# Interface mutants of a minibinder against ribosomal protein bL17

Target, large ribosomal subunit protein bL17 from the Parcubacteria group: MKHGIKQRKFGRVTKQRTALLRSLAISLIKHEKIETTEAKAKELRPYVEKLITRAKTNSVFSHRILMSRIGGSNKDVVSKLIKEIGPRYIDRKGGYTRITKITHRASDASKMAIIELV

Starting minibinder, 73 residues: QNVEAAFAPFSKKNRKRMLRYYNYFANIARLDVDIGRAIIKIFARLLKERGEKEIAKVLLKAMRKKLRELAAQ

All structures and binding changes here are computed, not measured in the lab.

The site centers on a helical stretch of the target from Ile82 to Pro87 and the following loop, which carries Ile90 and Asp91. The target segment from Ala55 to Ser59 lies alongside.

Binder helix 2 places Arg17, Arg20 and Tyr21 against the loop, with Tyr24 and Ile28 reaching target Ile82. Binder helix 3 lays Ile35, Ala38, Ile39, Ile42 and Phe43 along target Lys83, Glu84, Pro87 and Ile90, and its Arg50 forms a salt bridge with target Asp91. Each mutant is compared with the parent sequence, the best design up to that point.

## 1. R17V

Predicted affinity falls with R17V. Binder Arg17 rests against target Asp91 in the parent, whereas the mutant cannot be placed reliably on the target. Valine is short, uncharged and less suited to a helix, so the loss of a positive charge near the aspartate is one plausible cause. Arg17 stays.

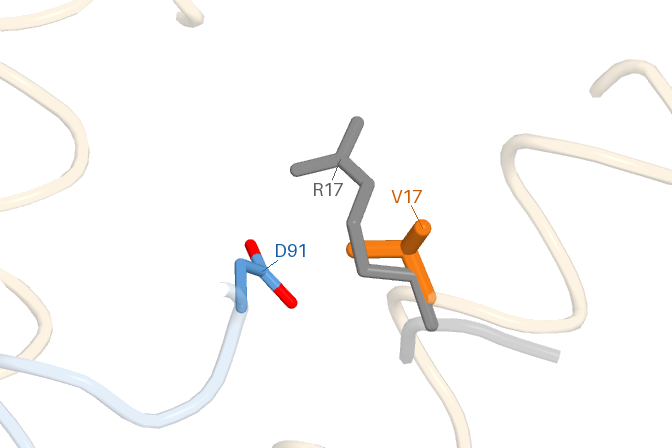
Close-up of R17V with target Asp91, showing the old side chain in gray, the new one in orange and the target in blue. These views use one predicted model apiece and draw its polar contacts as dashes; a bond that most other predictions lack is treated as absent in the text.

## 2. V3F

V3F leaves predicted binding about the same. Position 3 lies on binder helix 1, where neither valine nor phenylalanine keeps a contact with the target. The larger ring adds nothing to the interface and is not kept.

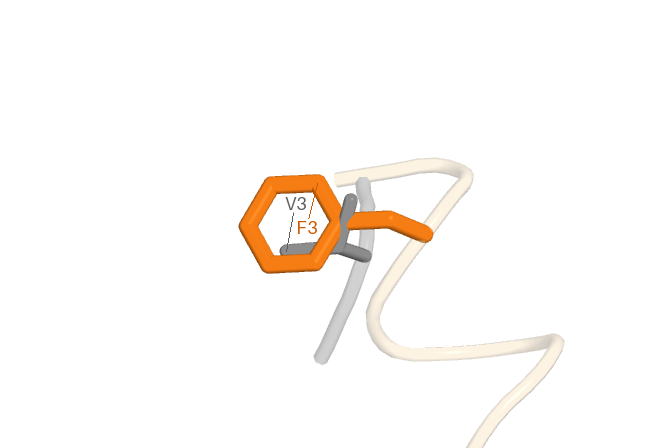
Close-up of V3F, with no target residue near enough to be drawn.

## 3. I39F

The I39F mutant is predicted to bind far more weakly. Ile39, on binder helix 3, sits against target Lys83 and Pro87, and phenylalanine leaves no dependable binding mode. The ring probably needs more room than there is between the two helices. The parent sequence stands.

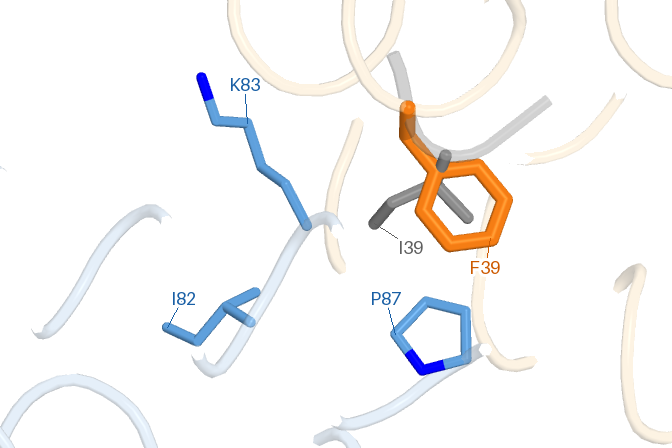
Close-up of I39F with target Ile82, Lys83 and Pro87.

## 4. I39V

I39V is computed to be favorable. Valine touches target Lys83 and Pro87 just as isoleucine does, while being one carbon smaller. Together with the phenylalanine result, this suggests a tight space where a compact side chain lets helix 3 settle more comfortably. The mutant becomes the parent sequence.

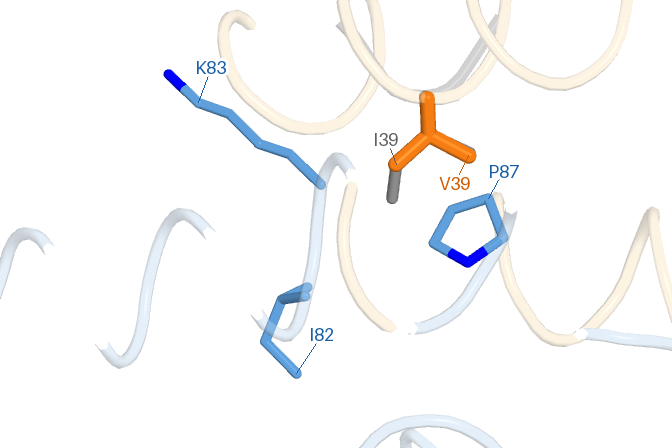
Close-up of I39V with target Ile82, Lys83 and Pro87.

## 5. L31Y

L31Y ranks level with the parent. Leu31, on binder helix 2, has no persistent target contact, while tyrosine reaches target Val60. This added contact at the edge of the site brings no clear predicted benefit, and leucine is retained.

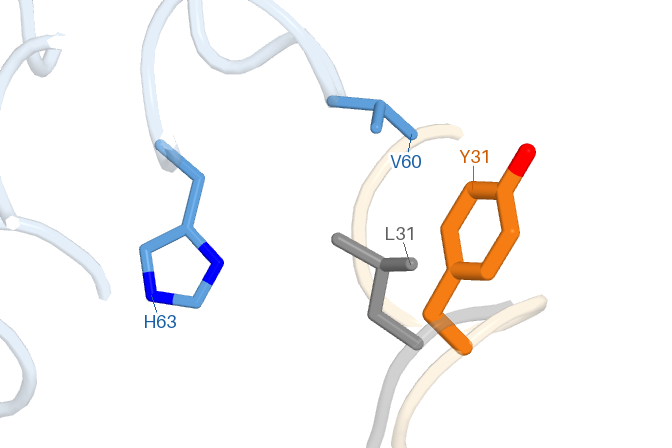
Close-up of L31Y with target Val60 and His63.

## 6. Y24E

Predicted affinity falls sharply with Y24E. Binder Tyr24 lies against target Lys56, Gly86, Pro87 and Ile90 and hydrogen-bonds to the backbone of target Ile82. The glutamate mutant has no trustworthy placement. A carboxylate likely fails to replace the ring's broad packing surface and is costly to bury. The mutation is dropped.

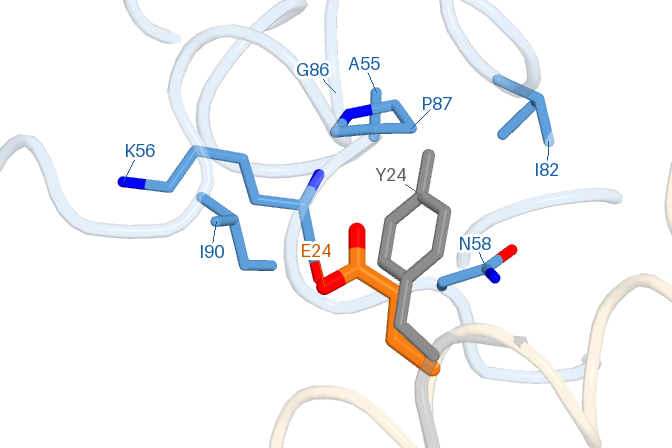
Y24E laid onto the parent's pose, with target residues including Lys56, Ile82, Gly86, Pro87 and Ile90.

## 7. I28P

I28P is computed to be strongly unfavorable. Binder Ile28 makes a hydrophobic contact with target Ile82, and with proline the arrangement of the complex is uncertain. Proline lacks the amide hydrogen a helix needs, so it may distort helix 2 one turn from binder Tyr24. The parent is unchanged.

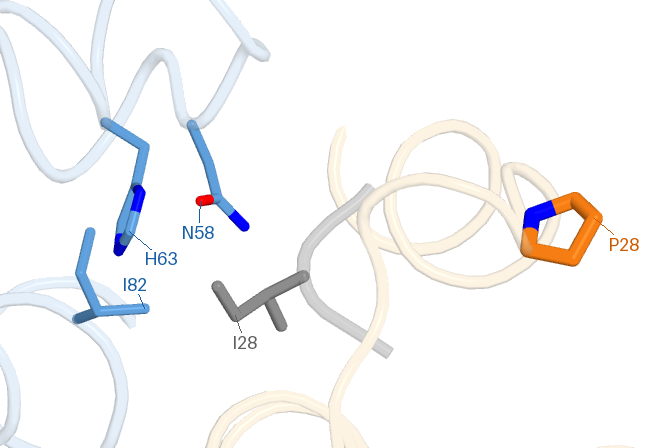
I28P laid onto the parent's pose, with target Asn58, His63 and Ile82.

## 8. Y24F

The Y24F mutant ranks far lower. Phenylalanine keeps the ring but lacks the hydroxyl that bonds to the backbone of target Ile82, and no reliable complex emerges. Since the hydroxyl is the only difference, that hydrogen bond appears to help locate the binder. Tyr24 stays.

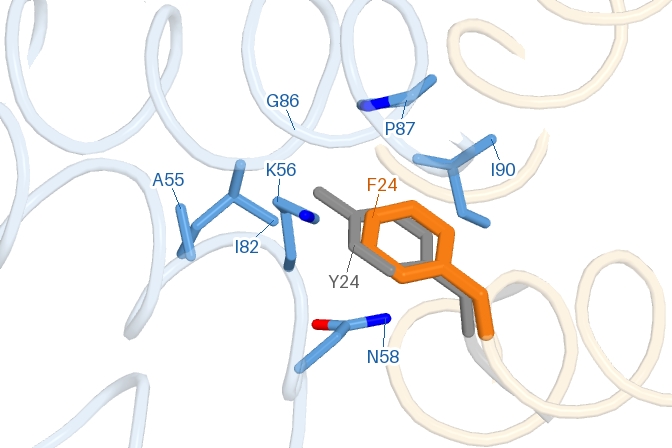
Close-up of Y24F with target residues including Lys56, Ile82, Gly86, Pro87 and Ile90.

## 9. L31Q

With L31Q, the binder is predicted to bind more weakly. Leucine has no lasting target contact here, and glutamine only grazes target Val60. These contacts do not explain the decline, and the mutation is set aside.

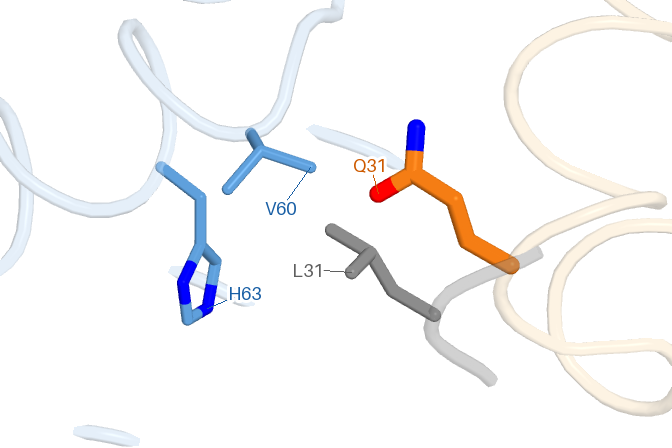
Close-up of L31Q with target Val60 and His63.

## 10. I28V

Predicted affinity rises with I28V. Valine preserves the hydrophobic contact with target Ile82 and, unlike proline, keeps the helix's backbone hydrogen bonding. The smaller side chain may fit better, although the unchanged contact does not establish why. The parent sequence now carries I28V/I39V.

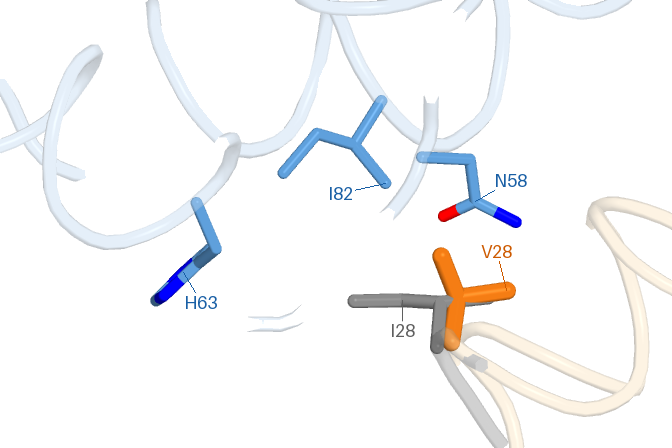
Close-up of I28V with target Asn58, His63 and Ile82.

## 11. I42T

The I42T mutant is predicted to bind much more tightly. Ile42, on binder helix 3, leans on target Glu84 and Pro87. Threonine keeps both contacts and adds a hydrogen bond to the backbone of target Lys83. It is branched like isoleucine but smaller, and its hydroxyl can satisfy a polar backbone group.

The surrounding interface shifts too. Binder Arg45 gains a salt bridge with target Glu84, and binder Leu46 meets target Pro87. Meanwhile, binder Val39 leaves that proline, and target Asp91 loses its packing with binder Arg17 and its salt bridge with binder Arg50. The gain may reflect both the new hydrogen bond and a reseating of helix 3. I42T joins the parent sequence.

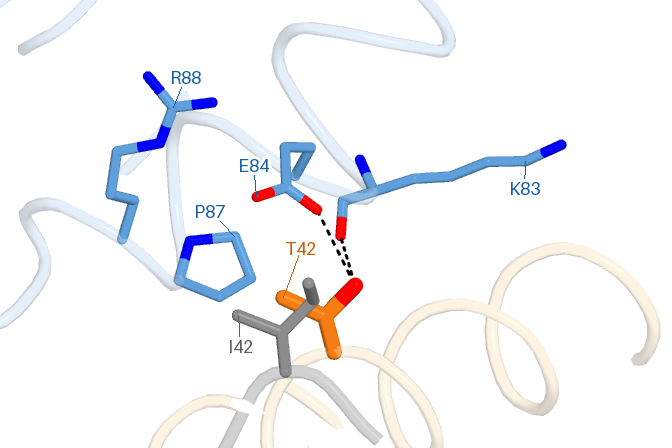
Close-up of I42T with target Lys83, Glu84, Pro87 and Arg88.

## 12. R45K

R45K is computed to be unfavorable. Arg45, on binder helix 3, pairs with target Glu84, but lysine holds no steady contact despite having the same charge. Binder Leu46 also leaves target Pro87, while binder Arg50 regains its salt bridge with target Asp91. Arginine's longer reach and broad guanidinium group seem to matter here, and it is retained.

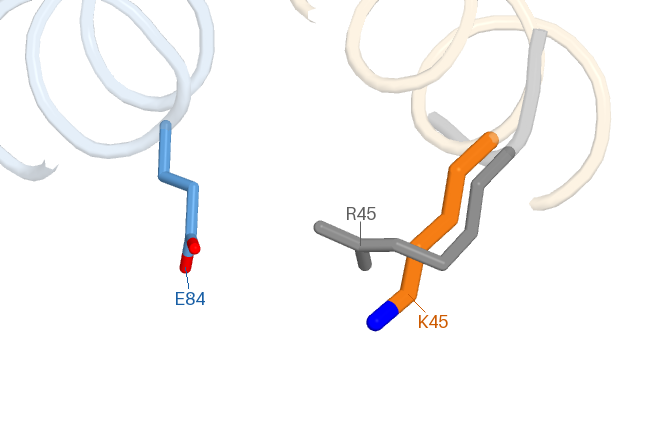
Close-up of R45K with target Glu84.

## 13. Y24F

On the I28V/I39V/I42T parent, Y24F ranks lower. This time the complex remains defined. Like tyrosine, phenylalanine contacts target Lys56, Asn58, Gly86, Pro87 and Ile90, and its backbone hydrogen-bonds to that asparagine. The hydrogen bond to target Ile82 gives way to simple packing, and binder Leu31 picks up target Val60. The extra packing apparently cannot make up for the hydroxyl, so tyrosine stays.

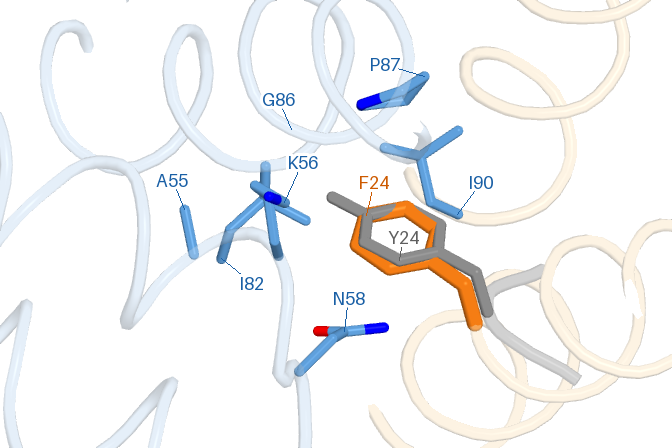
Close-up of Y24F with target residues including Lys56, Asn58, Ile82, Pro87 and Ile90.

## 14. R45H

Predicted affinity falls with R45H. The salt bridge to target Glu84 disappears, and histidine finds no stable partner. As with lysine, binder Leu46 loses target Pro87 and binder Arg50 returns to target Asp91. Histidine, shorter and mostly neutral, probably cannot hold the glutamate. The parent keeps Arg45.

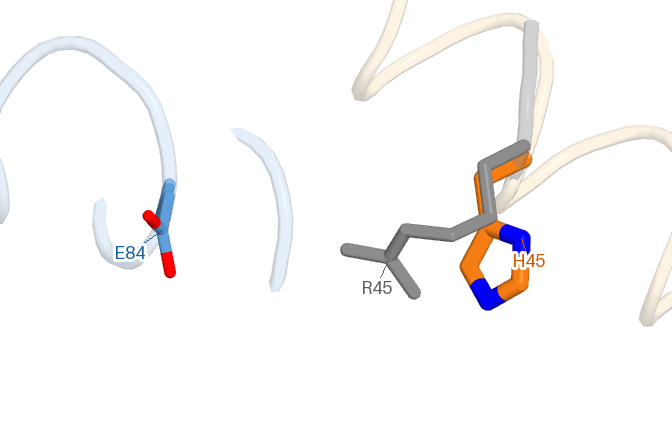
Close-up of R45H with target Glu84.

## 15. I35A

I35A is computed to be roughly neutral. Alanine at this position on binder helix 3 still touches target Lys83, suggesting that the rest of the isoleucine contributes little. The mutation is not carried forward.

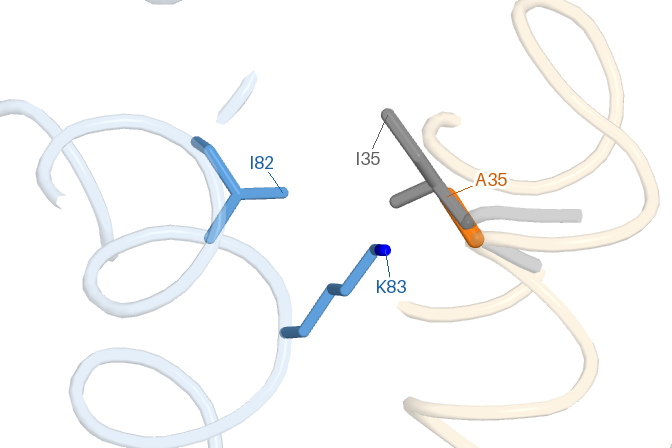
Close-up of I35A with target Ile82 and Lys83.

## 16. A38E

The A38E mutant ranks about the same as the parent. Like alanine, glutamate on binder helix 3 rests against target Lys83, and no salt bridge appears despite the opposite charges. Binder Val39 replaces binder Ile35 against that lysine, and binder Leu31 reaches target Val60. These exchanges yield no clear predicted gain, so Ala38 remains.

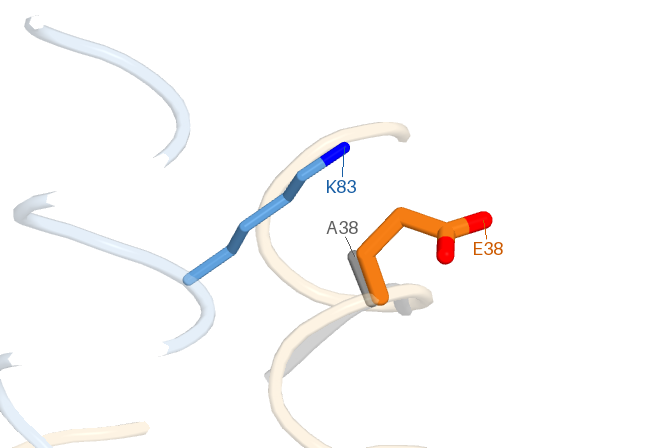
Close-up of A38E with target Lys83.

## 17. R17Y

R17Y is predicted to bind far more weakly. Binder Arg17 only brushes target Asp91 in this parent, whereas tyrosine packs against it. At target Pro87, binder Val39 gains a contact and binder Leu46 loses one. Like valine, tyrosine removes a positive charge near the aspartate, which may contribute, but the contacts do not account for so large a drop. Arg17 stays.

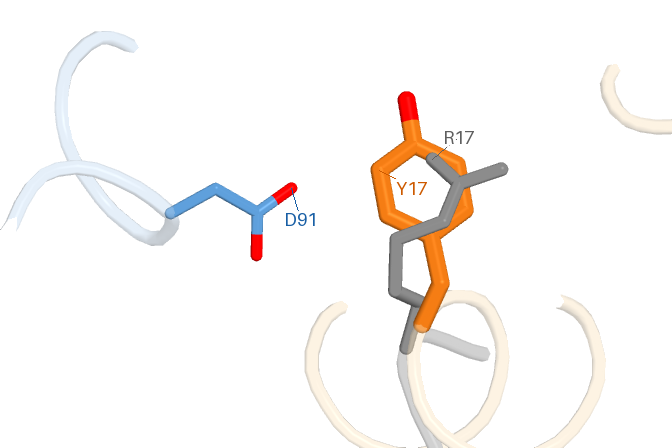
Close-up of R17Y with target Asp91.

## The highest-ranked design

The best design is I28V/I39V/I42T. It ranks far higher than the start, and its interface is predicted with confidence.

Final sequence: QNVEAAFAPFSKKNRKRMLRYYNYFANVARLDVDIGRAVIKTFARLLKERGEKEIAKVLLKAMRKKLRELAAQ

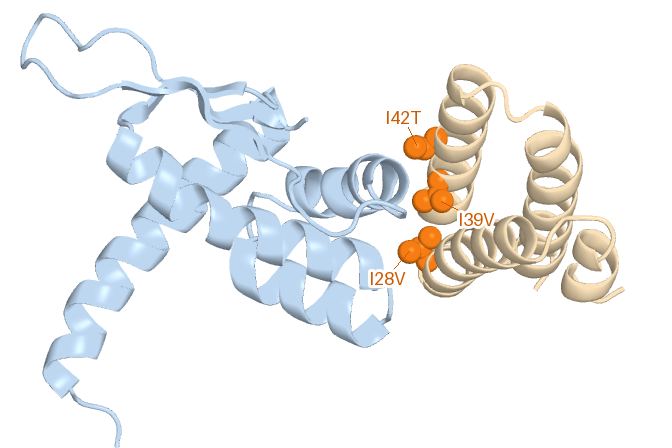
The whole final complex, with the target in pale blue, the binder in pale orange and the side chains changed by I28V/I39V/I42T as orange spheres.

## What this target wants from a binder

The predictions favor side chains that combine packing with a hydrogen bond to the target's backbone. Binder Tyr24 does this at target Ile82, and binder Thr42 at target Lys83. Both flank target Pro87, which binder Phe43 and Leu46 also cover. Compact valines are preferred at binder positions 28 and 39, even though Val39 ends with no steady target contact.

Near the target's acidic residues, the predictions favor arginine, at binder position 45 for Glu84 and at position 17 near Asp91. Binder Arg20 and Tyr21 also pack against target Ile90 and make polar bonds to Asp91, while binder Arg50 bonds to the backbone of target Arg88. These three, like Phe43 and Leu46, are not tested by mutation.

The computed results argue against removing the tyrosine hydroxyl at binder position 24, placing proline at 28, glutamine at 31 or a bulky ring at 39, and replacing Arg17 or Arg45. V3F, L31Y, I35A and A38E make little predicted difference. Overall, the predictions reward a close fit and well-placed polar groups over added bulk.